# Designing an antibody Fv against E18

The Fv covers a mostly helical surface of E18: a partly hydrophobic stretch of one helix, the charged end of another, and the loop that follows it. All structures and binding outcomes here are predictions, with no affinity measurements behind them.

Target: MDIVNKTVEKLQEELESCIQTLIKASVAANITQDIVVGNIVDRKLADLAKTHKLAVDYIEKVTGKNIDVVLAENTVLEAIEVE

Starting Fv: VH: QVQLQESGAELVRPGASVKLSCKASGYTLTDYDQNWVKQRPGQGLEWIGNIMTGKGSENYNQKFKDKATLTVDKSSNTAYIQLSSPTSEDSAVYYCTRLGLAADYWGQGTTLTVSA VL: DIQLTQSPALMSASPGEKVTMTCSASSSVLAMYWYQQKPRSSPKPWIYLATFRASGVPARFSGSGSGTSYSLTISSMEAEDAATYYCQQDGLSPVTFGGGTKLELK

The two are predicted to dock like this:
Amino acid sequence: MDIVNKTVEKLQEELESCIQTLIKASVAANITQDIVVGNIVDRKLADLAKTHKLAVDYIEKVTGKNIDVVLAENTVLEAIEVE
Amino acid sequence: QVQLQESGAELVRPGASVKLSCKASGYTLTDYDQNWVKQRPGQGLEWIGNIMTGKGSENYNQKFKDKATLTVDKSSNTAYIQLSSPTSEDSAVYYCTRLGLAADYWGQGTTLTVSA
Amino acid sequence: DIQLTQSPALMSASPGEKVTMTCSASSSVLAMYWYQQKPRSSPKPWIYLATFRASGVPARFSGSGSGTSYSLTISSMEAEDAATYYCQQDGLSPVTFGGGTKLELK
């Protein structure tokens, strides 16, 4: 394994850790009904998903939610029921 | 309201392929991963795999890769698991589930019995 | 694949007693969940993302941990808490469950 591959792996792990933290913050903001913090965090997650395939993969795996739906709703949280 | 309604209990002979169903209501099935979990009597939980047909993504637990086939019918909003060449080891309760961040939804479970 | 090891496999507690059970992962996990299951019932979501209680879960339950080490704590045992508890991880690897901790009322 060369230095370039080892560096890429470390950066990917760091990105995954950041996304995990943002997802947890989104959940916490929802529990406390903090719409402002929730929007800030969900916007950052959406921005990451627009530029990083790894972010898309990780968000979809952790949330179980299609990334197109996440981006359309601008939230990683489960959809609010629409009747 | 989100609901997952599983098909009724099945009794099959060894080797006879079987297909279990899970109808989703209250959401569009293809917007979320649809998961299947196995539990043998008195045993723990085993994840079989998931499918999100809107993305063409299928992920299987390696243990079940040659046993289970997961499919979704978009028009009926129904997920299926097909078990090939069942043996007594496949006798279990099979749950369909939408595993989410804050809200999980589980079907009631389908009991499969593979007779000798 | 990430192996989850729950300890102890079986434990007992008297009403009012503090209960702690653990879930150890073979490598660092991204999302940890806990389920409660009683006989003849489907698993119920209990704790999500290691620390958040699912809807309807009493405040006496708490989750903690990160990386490879996680725990579920009941601050004061009640009879209705007797059940089997499973941990589950989710991430880039396949979903896996722990073997369960059976909690009995002493």

Numbering is sequential along each chain. Binder residues are marked VH or VL, and the rest belong to E18. Initially, VL lies against Gln20, Lys24, Val27 and Tyr58, while VH holds the Gly64–Asn66 loop. Each mutant is made from the best design so far, called the parent.

## 1. VH D33F/L99Q/G100S

The binder bearing VH D33F/L99Q/G100S is predicted to outperform the starting design and becomes the parent. VH Phe33 in CDR-H1 keeps the backbone hydrogen bond to Gly64 and adds packing on Glu60. In CDR-H3, VH Gln99 bonds to the Lys61 backbone and rests on Gly64, which leucine only grazed, while VH Ser100 makes little contact. Removing an acid near Glu60 and adding a hydrogen bond may both help.

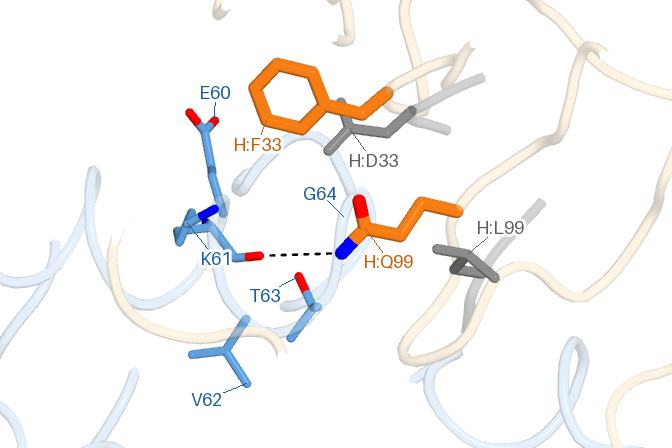
VH D33F/L99Q beside Glu60–Gly64, with old side chains gray, new ones orange and target residues blue. In every panel, a dashed line is a polar contact in that particular model; a bond that most other predictions lack is treated as absent in the text.

## 2. VH Y105H and VL A31V

VH Y105H with VL A31V is computed to be binding-neutral, so the parent stays. VH 105 in CDR-H3 has no lasting contact either way. In CDR-L1, VL Val31 reaches Val62 where alanine only brushed Gln20, apparently for little benefit.

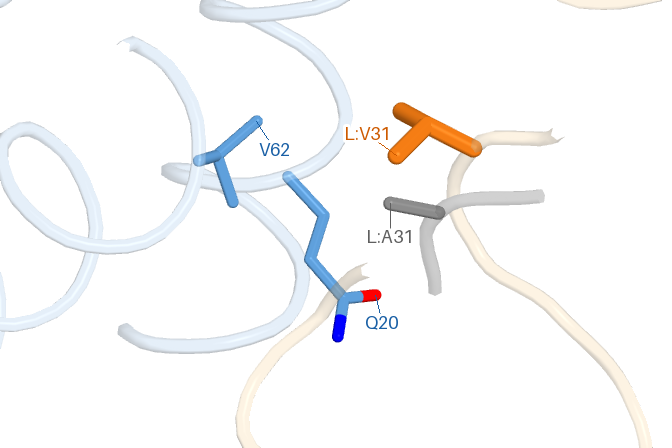
VL A31V with Gln20 and Val62.

## 3. VL S93Y

With VL S93Y, the modelled binder may well bind more avidly, and the change is kept. This CDR-L3 serine hardly reaches Lys61, whereas tyrosine packs against it. An aromatic ring suits lysine's long aliphatic stem, which seems to outweigh the loss of the salt bridge from VL Asp90 to Lys61.

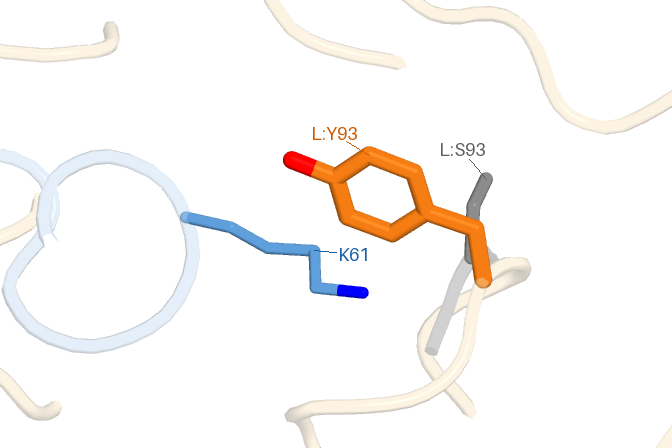
VL S93Y beside Lys61.

## 4. VH D31Y/Y32G and VL Y33I

Once VH D31Y/Y32G and VL Y33I are introduced, predicted binding becomes far weaker, and the mutant is dropped. In the parent, VH Asp31 makes a backbone hydrogen bond with Asn66 and touches Val69. VH Tyr32 lies against Lys65 and bonds to Glu78, while VL Tyr33 skims Val62. The mutant cannot be placed reliably, so a weakened CDR-H1 grip is only an inference.

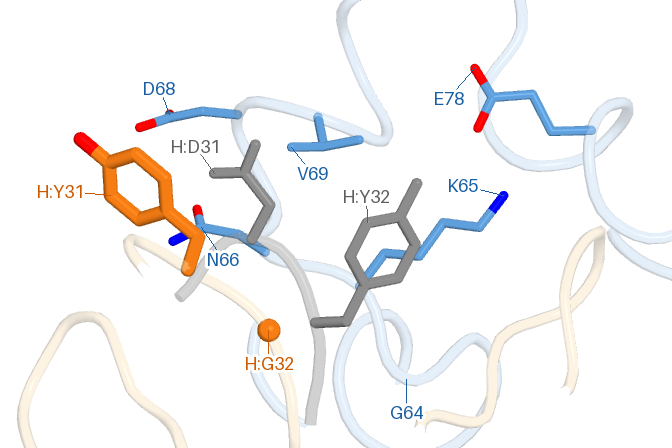
VH D31Y/Y32G overlaid on the parent's pose, near Lys65, Asn66, Val69 and Glu78.

## 5. VH D31L/Y32K and VL Y93S

The affinity of the VH D31L/Y32K, VL Y93S mutant is estimated to be far below that of the parent, which stays. It gives up the rings that meet Lys65 and Lys61, and may put a positive charge beside Lys65. Its pose is too uncertain to confirm either explanation.

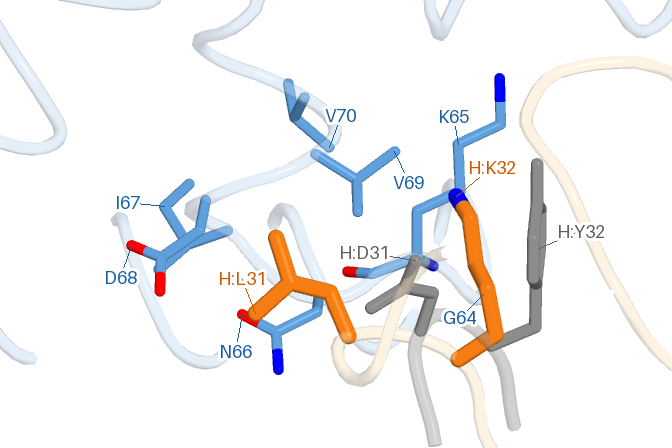
VH D31L/Y32K overlaid on the parent's pose, along Gly64–Val70.

## 6. VL L30I/A31F

The binder bearing VL L30I/A31F is predicted to outperform the parent and replaces it. VL Ile30 keeps Gln20, loses Ser17 and gains a backbone hydrogen bond to Lys24. VL Phe31 spans Gln20, Lys24 and Val62, far beyond alanine's reach, and VH Gln99 now meets Thr63. Bridging the helices plausibly helps, though neither change is tested alone.

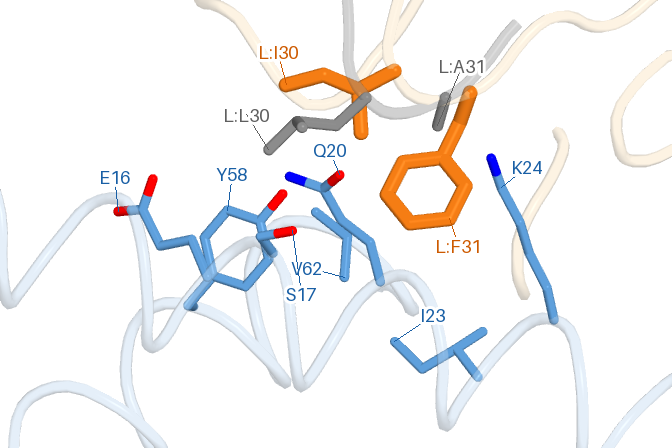
VL L30I/A31F with Ser17, Gln20, Lys24 and Val62.

## 7. VH Y32L/D104L and VL F31R

VH Y32L/D104L with VL F31R is a large predicted loss for binding and is discarded. No dependable pose emerges. VH Asp104 has no steady target contact to lose, but leucine cannot reproduce the bond from VH Tyr32 to Glu78, and VL Arg31 would bring positive charge close to Lys24.

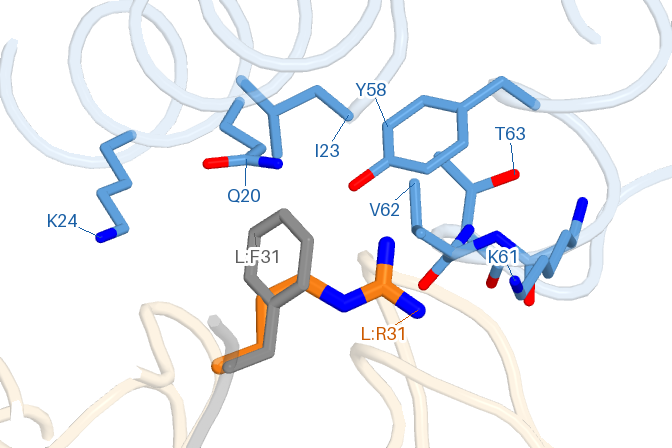
VL F31R overlaid on the parent's pose, near Gln20, Lys24 and Val62.

## 8. VL F31S/L92M

With VL F31S/L92M, the binder is expected to bind much as before, and the parent stands. VL Ser31 gives up the ring's packing and only grazes Gln20, while VL 92 stays at the fringe of Lys61. Phenylalanine therefore looks dispensable, unless methionine compensates in a way the contacts do not show.

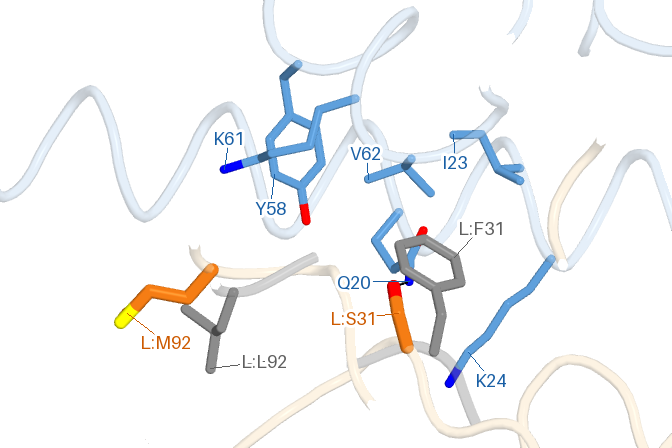
VL F31S/L92M with Gln20, Lys24, Lys61 and Val62.

## 9. VL G91L

Once VL G91L is introduced, the Fv becomes a far weaker binder in the model, so glycine stays. This CDR-L3 position keeps its backbone bond to Lys61 and gains packing on Tyr58. However, VL Ile30 loses its bond to Lys24, VH Gln99 leaves Thr63, and VL Tyr48 leaves Ile80. Making room for leucine probably unsettles the wider interface.

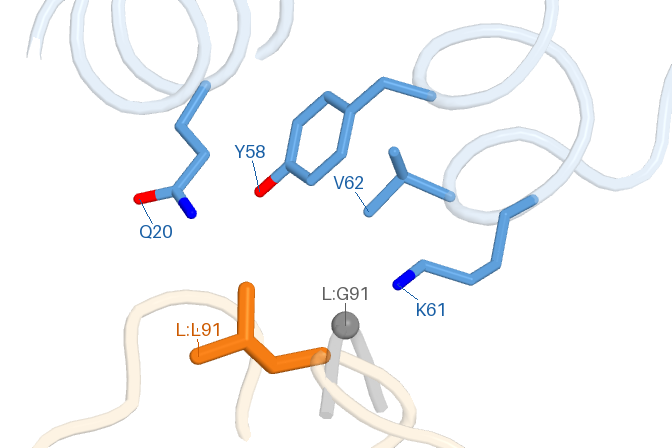
VL G91L with Gln20, Tyr58, Lys61 and Val62.

## 10. VH T30F/D104K and VL R53S

Affinity with VH T30F/D104K and VL R53S is estimated to be lower than the parent's, and the changes are dropped. VH 30 loses its backbone bond to Asn66, VL 53 in CDR-L2 loses Glu83, and VH 104 remains out of contact. The pose shifts, drawing VH Phe33 off Glu60 and costing CDR-H3 contacts with Thr63. New contacts from VH Asp31 and VH Lys55 apparently cannot compensate.

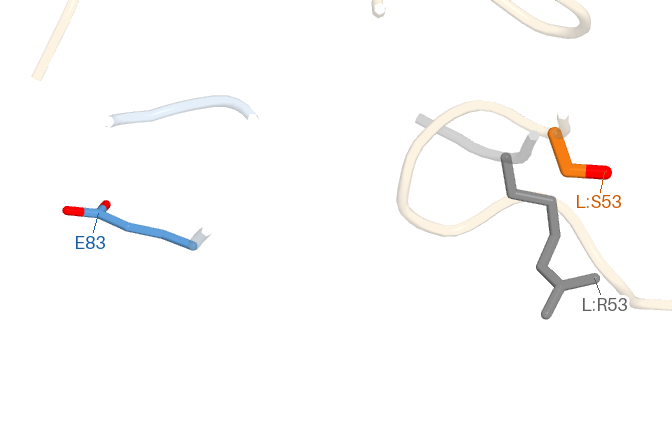
VL R53S beside Glu83.

## 11. VL Y33S

The binder bearing VL Y33S is predicted to fall far short of the parent, so tyrosine stays. The ring scarcely touches Val62, yet without it VH Gln99 and VH Leu101 lose their bonds to the Lys61 and Thr63 backbones. Contacts appear instead at Leu77, Ile80 and Val82. The tyrosine may work indirectly, by supporting CDR-H3.

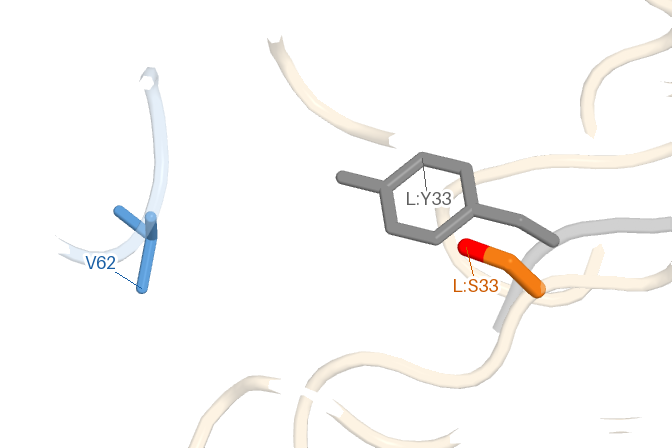
VL Y33S beside Val62.

## 12. VH Y32S and VL Y33R/L49Y

VH Y32S with VL Y33R/L49Y is computed to be a large loss and is set aside. Both tyrosines go, along with the CDR-L2 leucine that rests on Val27. Losing VL Tyr33 could suffice, judging by mutant 11, but there is no trustworthy pose to inspect.

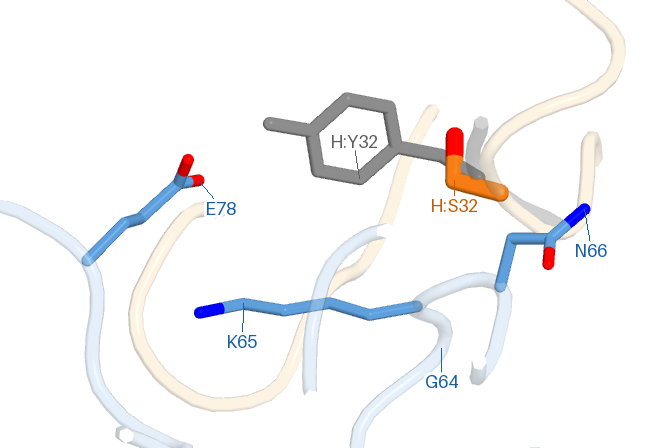
VH Y32S overlaid on the parent's pose, near Gly64–Asn66 and Glu78.

## 13. VH R98W and VL L92A

With VH R98W and VL L92A, the modelled binder may well bind far less avidly, and the parent is retained. VH Trp98 packs against Glu78, which arginine only brushed, while VL 92 remains marginal. The Fv shifts: VH Lys55 gains Glu60 and Asn66, but VH Thr30 loses Asn66 and VH Gln99 loses Lys61 and Thr63. Bulk at the base of CDR-H3 may be responsible.

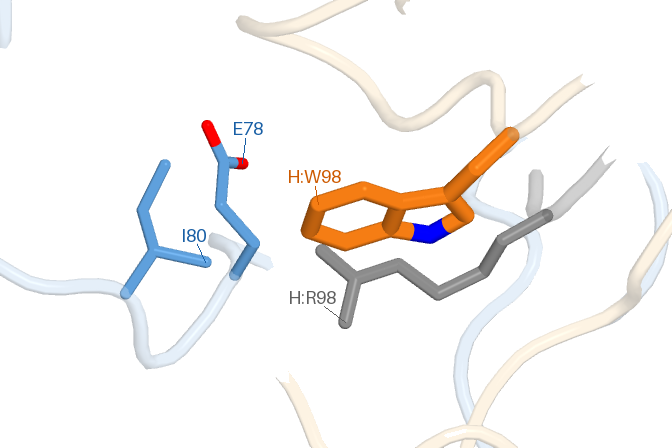
VH R98W with Glu78 and Ile80.

## 14. VH T30S/Y32E and VL S55N

Once VH T30S/Y32E and VL S55N are introduced, predicted binding is far weaker, and none is kept. The original residues contact Asn66, Lys65/Glu78 and Glu81 respectively, while the mutant's placement is unresolved. Glutamate might seem a match for Lys65, but in this combination it does not appear to stand in for the ring.

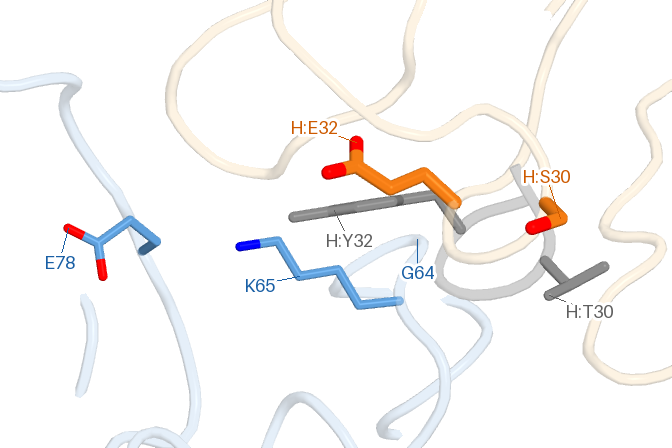
VH T30S/Y32E with Gly64, Lys65 and Glu78.

## 15. VH M52N/G54S and VL I30S

Affinity with VH M52N/G54S and VL I30S is estimated to be higher than the parent's, and all three are kept. In CDR-H2, VH Asn52 surrenders methionine's packing on Glu60, Lys65 and Asn66, but VH Ser54 bonds to Asn66 and VH Lys55 forms a salt bridge with Glu60. VL Ser30 trades packing on Gln20 for a hydrogen bond and keeps its backbone bond to Lys24. These polar pairings seem to outweigh the bonds lost from VH Thr30 to Asn66 and VH Gln99 to Lys61.

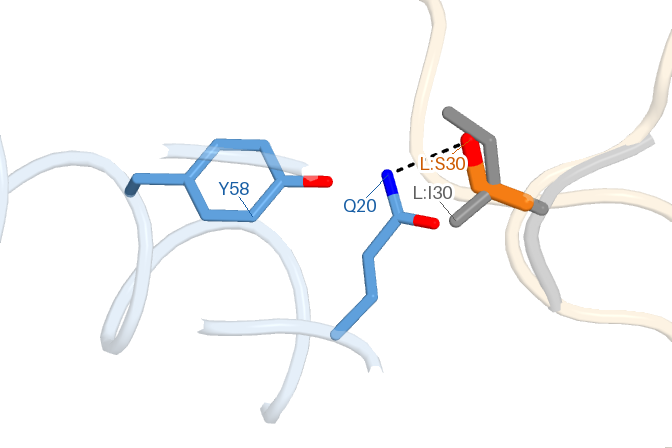
VL I30S with Gln20 and Tyr58.

## What E18 wants from a binder

Mutant 15 is the best overall, predicted to bind far better than the start. It carries VH D33F/M52N/G54S/L99Q/G100S and VL L30S/A31F/S93Y.

Final Fv: VH: QVQLQESGAELVRPGASVKLSCKASGYTLTDYFQNWVKQRPGQGLEWIGNINTSKGSENYNQKFKDKATLTVDKSSNTAYIQLSSPTSEDSAVYYCTRQSLAADYWGQGTTLTVSA VL: DIQLTQSPALMSASPGEKVTMTCSASSSVSFMYWYQQKPRSSPKPWIYLATFRASGVPARFSGSGSGTSYSLTISSMEAEDAATYYCQQDGLYPVTFGGGTKLELK

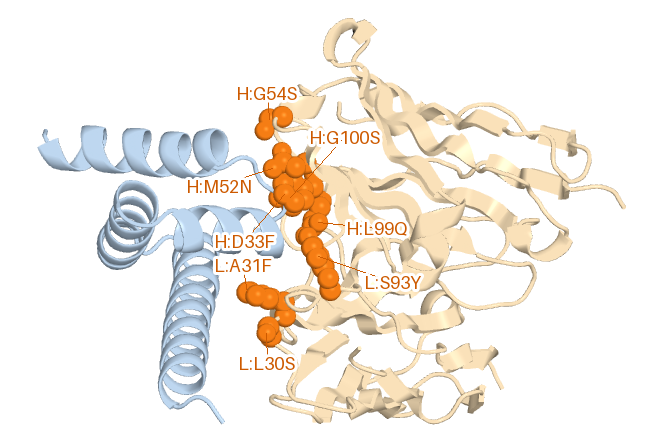
The final complex, with E18 pale blue, the Fv pale orange and changed side chains as orange spheres.

At the target loop and the helix end before it, the predictions favor backbone hydrogen bonds from VH 31, 33 and 101, with VH Gln99 against Thr63 and Gly64. Aromatic rings suit the long charged side chains nearby: VH Tyr32 on Lys65, VH Phe33 on Glu60 and VL Tyr93 on Lys61, although only the last is tested alone. Hydrophobic VL Leu49 and VL Phe52 cover the Val27 patch. Small polar residues at VH 54 and VL 30 meet Asn66 and Gln20, and VH Lys55 pairs with Glu60. VL 31 accepts phenylalanine or small side chains.

The predictions disfavor bulk at VL Gly91 and removal of VL Tyr33, despite that ring's slight contact. Every mutant replacing VH Tyr32 or VH Arg98 also fares far worse, though always alongside other changes. Extra packing is not expected to pay when it loosens the hold of CDR-H3 on Thr63.